The target is the HicB-like antitoxin of toxin-antitoxin system domain-containing protein from Eubacteriales.

Target sequence: MPITYPACFFKEENGYSVIFSDLNDLSTCDETFKGAMQMATDCLAGYLYWAKWDGEDIPLPSKQEKIDPDAIAKRIGFEPGPSLIIPITVDVDDYANIYFKSQLNQ

Starting binder sequence: MEEEYREFARELKKALEEGDREKAAELLKDFIKKRSHLFKSPRSQGRFLADVSKEIGVPVIFLDYIFNKHLER

Co-folded model of the target and the binder:
């Protein structure tokens, strides 16, 4: 079953960083925007999979309008460049069947 | 790569193999904090985690999860 979380993309000097403020500022990155989109998808799916496996509560996604990039950058402690909020959708079960079967006995 | 990095990577891999995710997160946090001048942004931290992923043979997104799930804010 697909689920969507808003991700805050920041343009940095050598690429892009991606922050999911709803998920304890879960972050990932890549050199390119296309790569950062893929990393955001992978990172979100992994987080939801492992949090469920670990029996952790998973915060509900915020509405995109409530995401404040300046607040995120201040909380993390870096000087932000231009930002963009993108909804990221994953189907965790489909992703896990392909990606996570062969490692860490998961 | 420094001796400190190799010891860190060995300890991290062992902690993950034992399922001690809190220890793994602590190891990551401590290594980065001791070298905060090298890790001033999410992009630089993410690059480091990708290097560790290659070194110890775990997916970078698992390291992302460990690092961010067990951090206090």
């Amino acid at each position: 079953m697909p689920i969507t979380y808003p991700a805050c993309f920041f343009k940095e000097e050598n690429g892009y960083s991606v922050i999911f403020s709803d998920l304890n500022d879960l972050s990932t990155c890549d050199e390119t925007f296309k790569g950062a989109m893929q990393m955001a998808t992978d990172c979100l799916a992994g987080y939801l999979y492992w949090a469920k496996w670990d029996g952790e509560d998973i915060p509900l996604p915020s509405k995109q309008e409530k995401i404040d990039p300046d607040a995120i950058a201040k909380r993390i402690g870096f000087e932000p460049g231009p930002s963009l909020i993108i909804p990221i959708t994953v189907d965790v079960d489909d992703y896990a069947n392909i990606y996570f079967k062969s490692q860490l006995n998961q | 790569m420094e001796e400190e990095y190799r010891e860190f990577a060995r300890e991290l891999k062992k902690a993950l193999e034992e399922g001690d995710r809190e220890k793994a997160a602590e190891l990551l946090k401590d290594f980065i904090k001791k070298r905060s001048h090298l890790f001033k942004s999410p992009r630089s931290q993410g690059r480091f985690l990708a290097d560790v992923s290659k070194e110890i043979g775990v997916p970078v997104i698992f390291l992302d999860y460990i690092f961010n799930k067990h951090l206090e804010r």

All structures and shifts in binding described here are a computational model's predictions, not experimental observations.

The first mutant changes R to N at position 73 of the starting binder, which serves as the initial reference. R73, at the end of the chain, forms a salt bridge with target D25. Predicted binding is reduced. The model cannot place the mutant reliably, which suggests that the charge pair helps to hold the starting design in position.

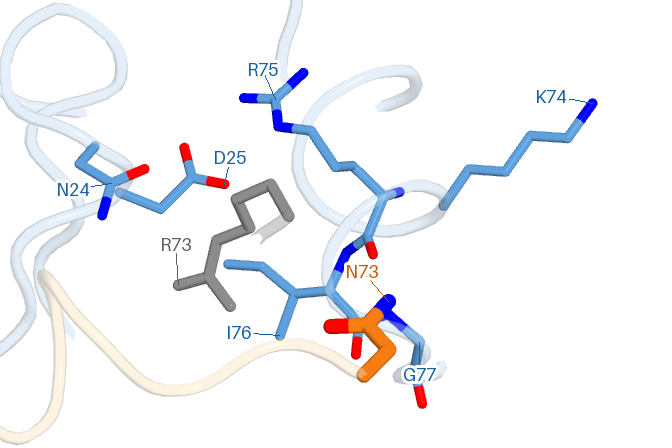
R to N at position 73, overlaid on the reference pose near target N24, D25 and R75, with the old side chain gray, the new one orange and target residues blue. The close-ups each come from a single predicted structure, whose polar contacts are dashed; the text follows the consensus of the predictions, so the two can differ.

Next come R to K at position 21 and Y to H at position 65. R21, in helix 2, pairs with target D54. Y65, in helix 4, lies against target Y47, W50 and A51 and hydrogen-bonds to D54 and the W50 backbone. Predicted affinity falls sharply, and no dependable pose emerges. Histidine may be too small and polar for this aromatic patch, although the lysine could also be responsible.

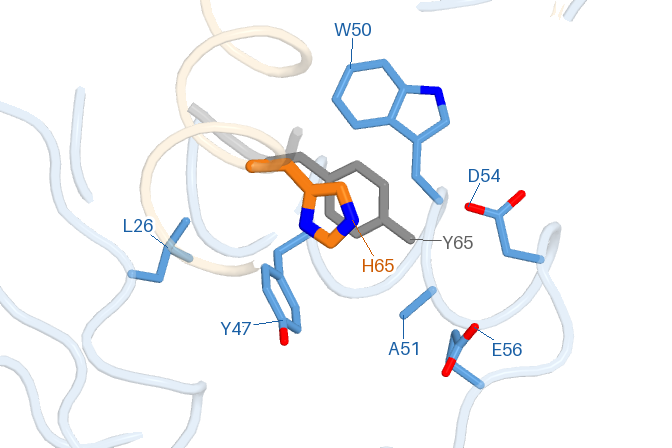
Y to H at position 65, overlaid on the reference pose beside target Y47, W50 and D54.

Y to W at position 65 is combined with R to Y at position 73, replacing the tyrosine on target W50 and the arginine paired with target D25. By the model, this mutant is less likely to bind. Its placement is uncertain; a poorly fitting indole and the missing charge are both plausible causes.

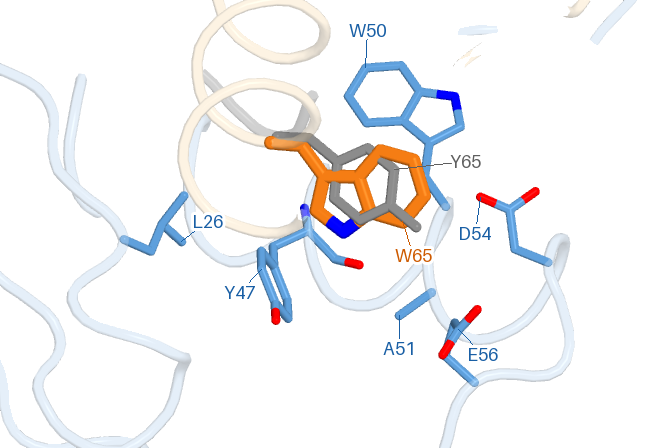
Y to W at position 65, superimposed on the reference pose with target Y47, W50 and A51.

Another mutant carries R to Y at position 43 and V to I at position 58. R43, in helix 3, touches target E12, C29 and D30, with hydrogen bonds to E12 and the N14 backbone. V58, in a loop, has no stable target contact. Predicted binding is improved, and this mutant becomes the reference. Y43 keeps those interactions and also rests against target N14, G15 and Y16, while binder R47 gains contact with target C29. The ring's broader coverage is a likely explanation, but an indirect effect of I58, which still lacks stable target contact, cannot be excluded.

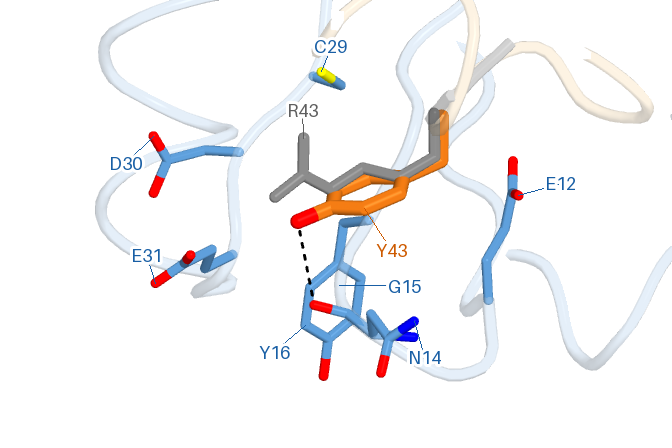
R to Y at position 43, with target E12, N14, G15, Y16, C29 and D30.

Y to E at position 43 and Y to W at position 65 replace the tyrosines lying on target C29 and W50, respectively. Predicted affinity is much lower, and the model finds no convincing arrangement. Glutamate would put a negative charge near target E12 and D30, so repulsion may add to any cost of the tryptophan.

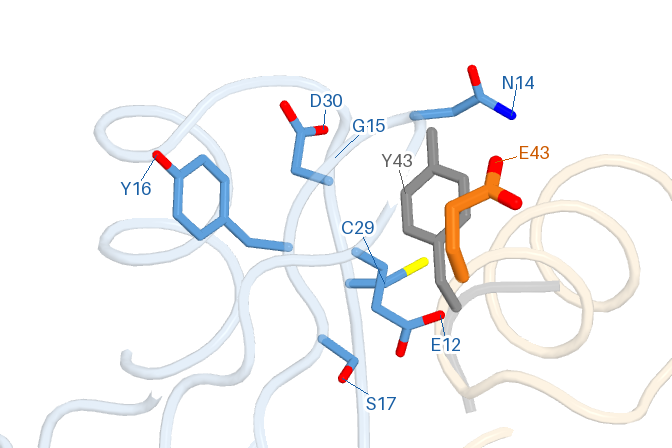
Y to E at position 43, overlaid on the reference pose near target E12, C29 and D30.

P to A at position 42 accompanies Y to T at position 43. In helix 3, P42 sits against target S17, I19 and F78, while Y43 spans the surface around E12 and C29. The mutant is far inferior by the score and has no trustworthy pose. Shrinking both neighbors probably removes too much packing surface.

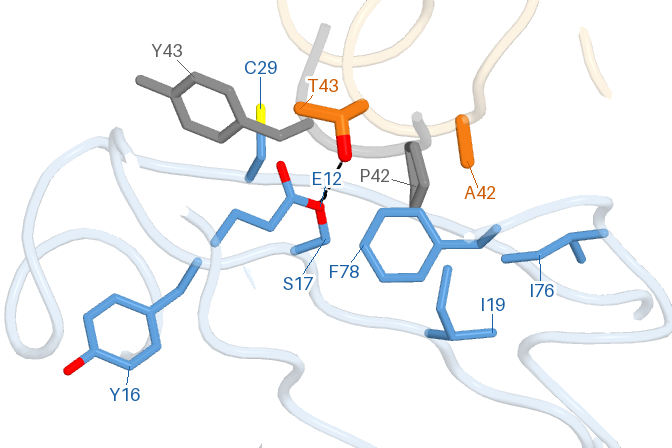
P to A at position 42 and Y to T at position 43, with target E12, I19, C29 and F78.

The following pair is Y to F at position 43 and P to Q at position 59. Y43 hydrogen-bonds to the target N14 backbone, whereas loop residue P59 has no lasting target contact. Predicted affinity falls. F43 retains most of the ring contacts but loses the N14 bond, Q59 grazes target Y99, and binder K69 leaves target Y47. The tyrosine hydroxyl appears useful, though its removal is not tested alone.

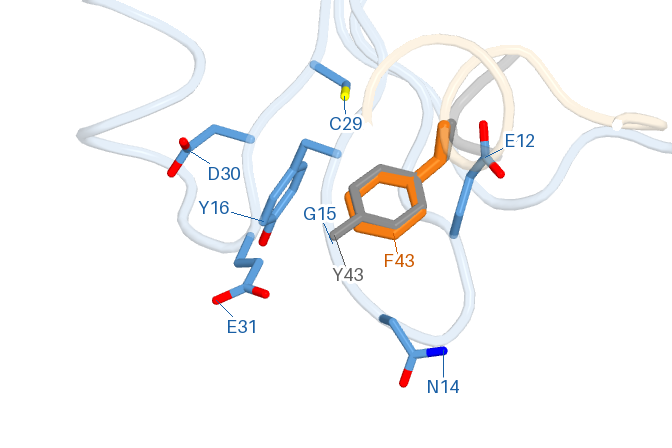
Y to F at position 43, beside target E12, N14, C29 and E31.

Y to E at position 43 now appears with F to V at position 62. Y43 covers the patch around target E12 and D30, and F62, in helix 4, leans on target W50. The model rates this mutant much less likely to bind and cannot settle on its position. Charge repulsion is again plausible, perhaps compounded by the loss of both aromatic rings.

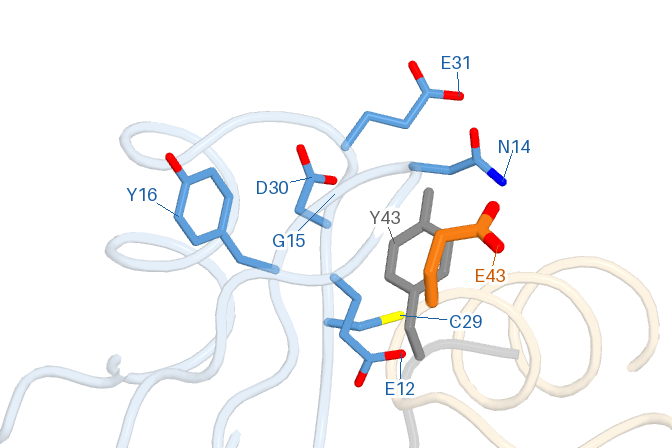
Y to E at position 43, superimposed on the reference pose with target E12, D30 and E31.

Y to N at position 43 is paired with D to L at position 64. Y43 lies along target N14 to Y16, and D64, in helix 4, hydrogen-bonds to target T28 and touches C43. Predicted binding is reduced. N43 finds hydrogen bonds to target S17 and the Y16 backbone but covers less surface, while L64 makes only glancing contacts. Binder R47, I61 and R73 also lose interactions. The new bonds apparently cannot offset these combined losses.

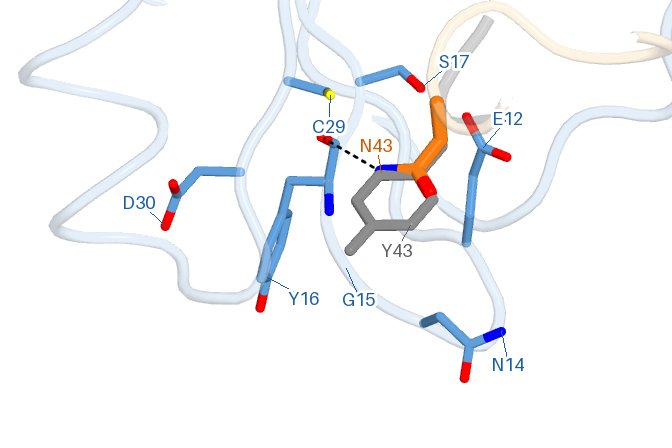
Y to N at position 43, among target E12, Y16, S17 and C29.

A single change, N to W at position 68, alters a helix 4 residue that touches target L26 and hydrogen-bonds to the backbone of L23 and N24. Predicted affinity is lower. W68 gives up those side-chain bonds, keeps its own backbone bond to target N24, spreads over D25, L26 and S27, and hydrogen-bonds to S27. The contacts do not readily explain the result; the bulky ring may be hard to accommodate.

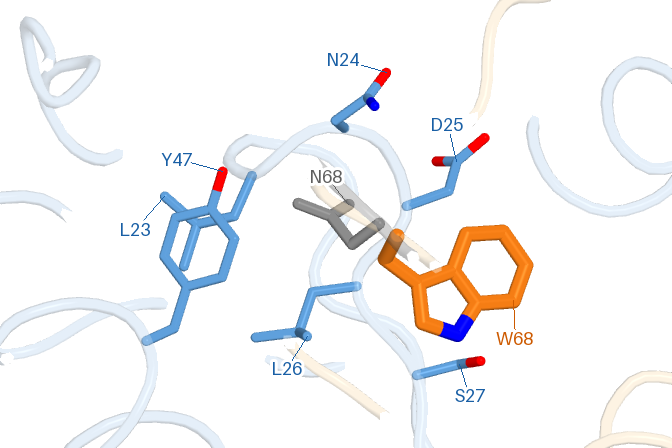
N to W at position 68, with target N24, D25, L26 and S27.

S to T at position 41 comes with A to K at position 50. Loop residue S41 hydrogen-bonds to target E12, and A50, in helix 3, makes no consistent target contact. Predicted affinity rises, and both changes enter the reference. T41 preserves the E12 bond. K50 forms a salt bridge with target D30, hydrogen-bonds to the C29 backbone and lies against C29 and M39. Binder R47 exchanges its C29 contact for a salt bridge with target E31. Added positive charge beside this acidic stretch probably helps, although threonine may contribute too.

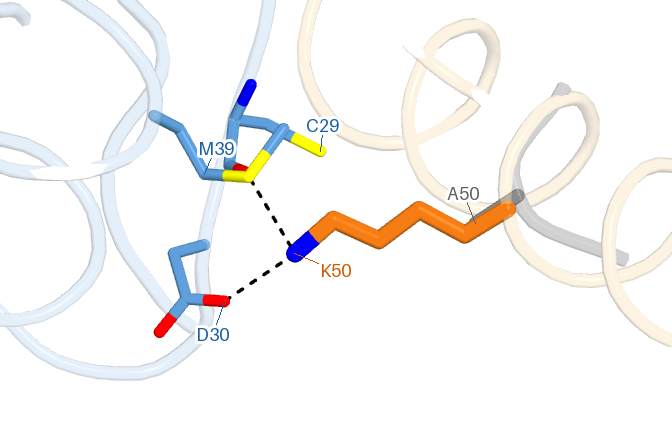
A to K at position 50, with target C29, D30 and M39.

K to R at position 50 then replaces the lysine that reaches target C29, D30 and M39. This mutant is inferior by the score. Arginine keeps the salt bridge and hydrogen bond but loses the packing against C29 and M39, and binder N68 loses its bonds to the target backbone. Shape seems to matter as well as charge, with the slimmer lysine fitting better.

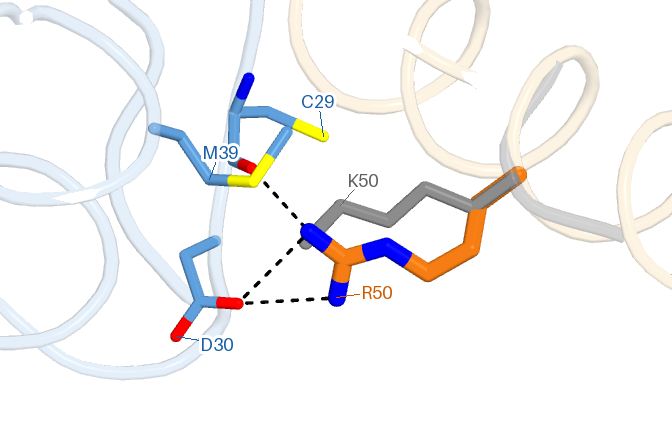
K to R at position 50, beside target C29, D30 and M39.

N to A at position 68 removes the amide that bonds to the backbone of target L23 and N24. By the model, the mutant is more likely to bind, and it becomes the reference. A68 still touches target L26 and bonds through its own backbone to N24. Binder R21 and R47 gain packing against target D54 and C29, respectively, while K50 loses target M39. Alanine favors helices and has no polar side chain to dehydrate, which may outweigh the lost bonds.

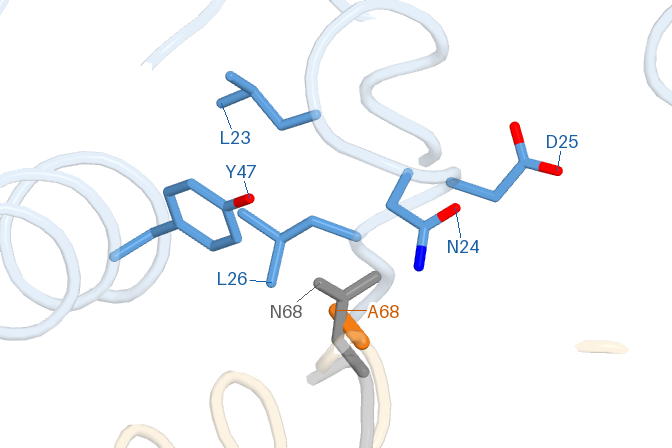
N to A at position 68, with target L23, N24 and L26.

G to A at position 46 adds a methyl group where helix 3 only brushes target C29. Predicted binding is reduced. A46 presses against target T28 and C29, and binder Y43 and K50 gain contacts, but D64 loses its hydrogen bond to target T28 and R47 comes off C29. Glycine may allow a close approach that even a methyl disturbs.

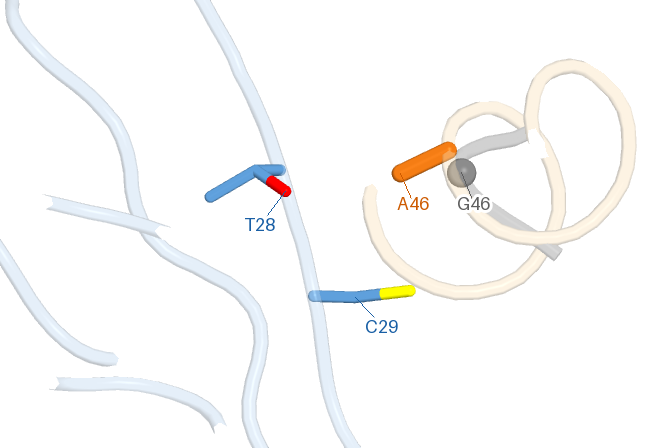
G to A at position 46, next to target T28 and C29.

R to S at position 47 is tested with Y to L at position 65. R47, in helix 3, touches target C29, while Y65 occupies the aromatic patch and bonds to target W50 and D54. Predicted affinity falls. S47 scarcely reaches C29. L65 contacts target G46, Y47 and W50 without hydrogen bonds, and other binder contacts around W50 rearrange. Hydrophobic packing alone may not replace tyrosine, though the serine could share the cost.

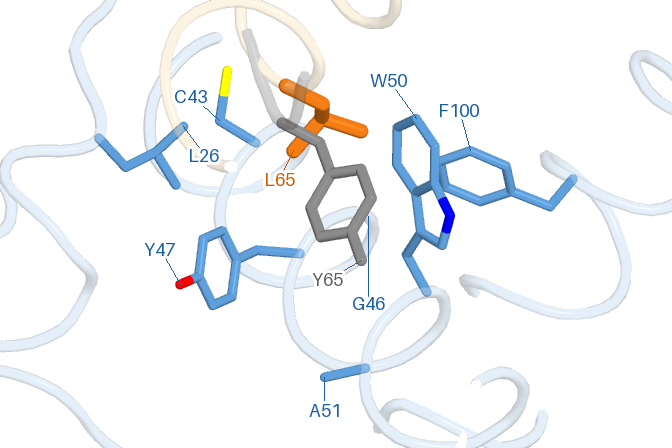
Y to L at position 65, among target G46, Y47 and W50.

F to Q at position 62 and A to M at position 68 alter residues resting on target W50 and L26, respectively. The result is inferior by the score. Q62 still meets W50 and M68 extends to target Y47, but binder Y65 loses its bond to the W50 backbone, among other shifts. Glutamine may be a poorer partner for the indole, or methionine may be too large.

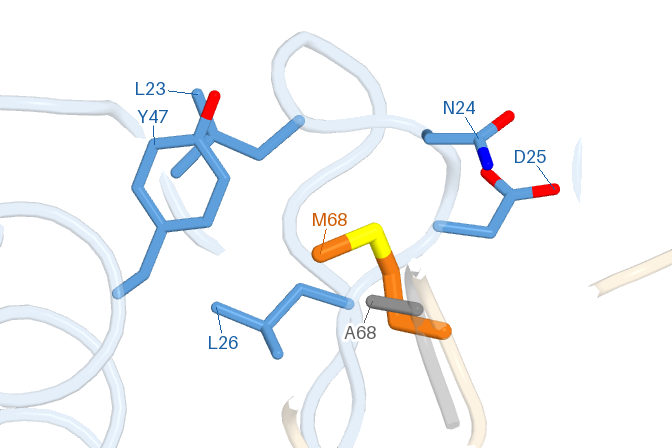
A to M at position 68, with target N24, L26 and Y47.

L to V at position 12 is combined with I to S at position 61. L12, in helix 1, has no persistent target contact, whereas I61, in helix 4, nestles against target D42, C43 and W50. Predicted affinity is lower. S61 only skims those residues, and binder D64 loses its bond to target T28. Lost hydrophobic bulk is a likely cause, although valine could affect the binder's fold.

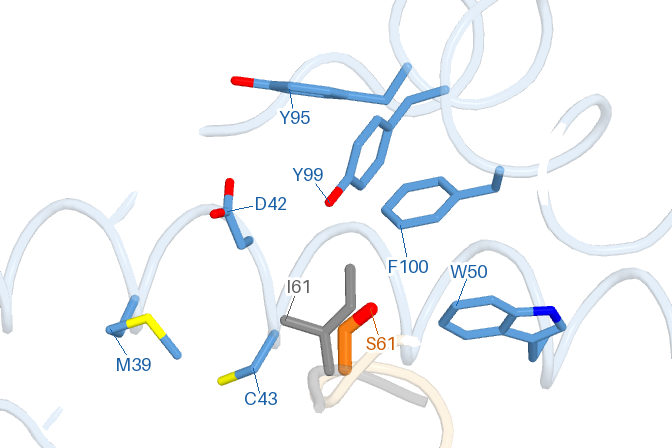
I to S at position 61, near target M39, D42, C43 and W50.

I to S at position 61 is also made alone, removing the same side chain from target D42, C43 and W50. Predicted binding is again reduced. Serine makes only faint contacts, and the bond between binder D64 and target T28 disappears once more. This change is therefore unfavorable by itself, probably because isoleucine both fills the site and steadies the neighboring hydrogen bond.

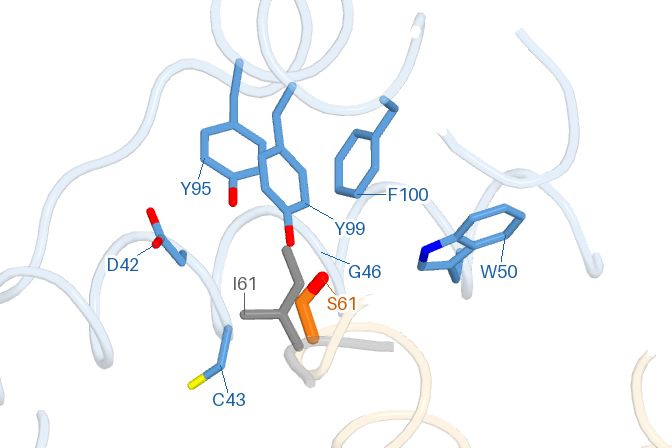
I to S at position 61, with target D42, C43, G46 and W50.

The best design overall is the reference carrying S to T at position 41, R to Y at position 43, A to K at position 50, V to I at position 58 and N to A at position 68. It is far superior to the start by the score, and its interface is predicted with confidence.

Final binder sequence: MEEEYREFARELKKALEEGDREKAAELLKDFIKKRSHLFKTPYSQGRFLKDVSKEIGIPVIFLDYIFAKHLER

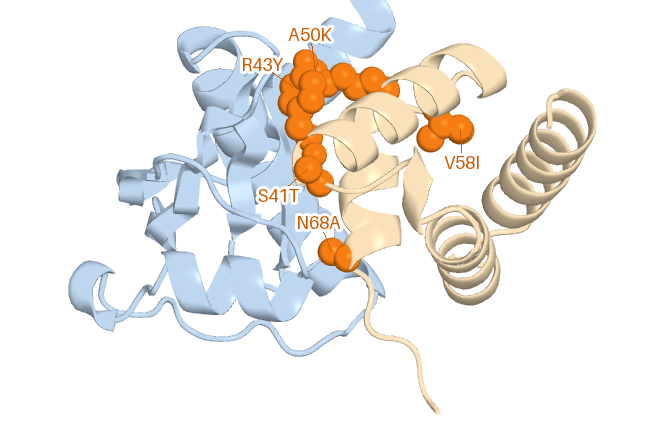
The whole final complex, with the target pale blue, the binder pale orange and side chains that differ from the start as orange spheres.

The predictions favor a binder that engages this target mainly through helices 3 and 4. Around helix 3, the preferred design has a small hydroxyl residue at position 41 for target E12, proline at 42 against target I19 and F78, and tyrosine at 43 to cover the surface around target C29 and bond to the N14 backbone. Glycine is preferred to alanine at position 46, arginine is retained at 47, and lysine at 50 suits target C29 and D30 better than arginine does.

On helix 4, the predictions favor hydrophobic bulk at position 61, phenylalanine at 62 against target W50, aspartate at 64 for target T28, tyrosine at 65 for both packing and hydrogen bonding, and a small alanine at 68. Binder R21 and K69 supply positive charge for the acidic patch at target D54 and E56. Changes to avoid include a small polar residue at 61, bulk at 68, an acid at 43, replacement of either interface tyrosine and, at least in the starting design, loss of R73. The evidence is most direct at positions 46, 50, 61, 68 and 73, where changes are tested singly; the other preferences are inferred from paired changes and modelled contacts.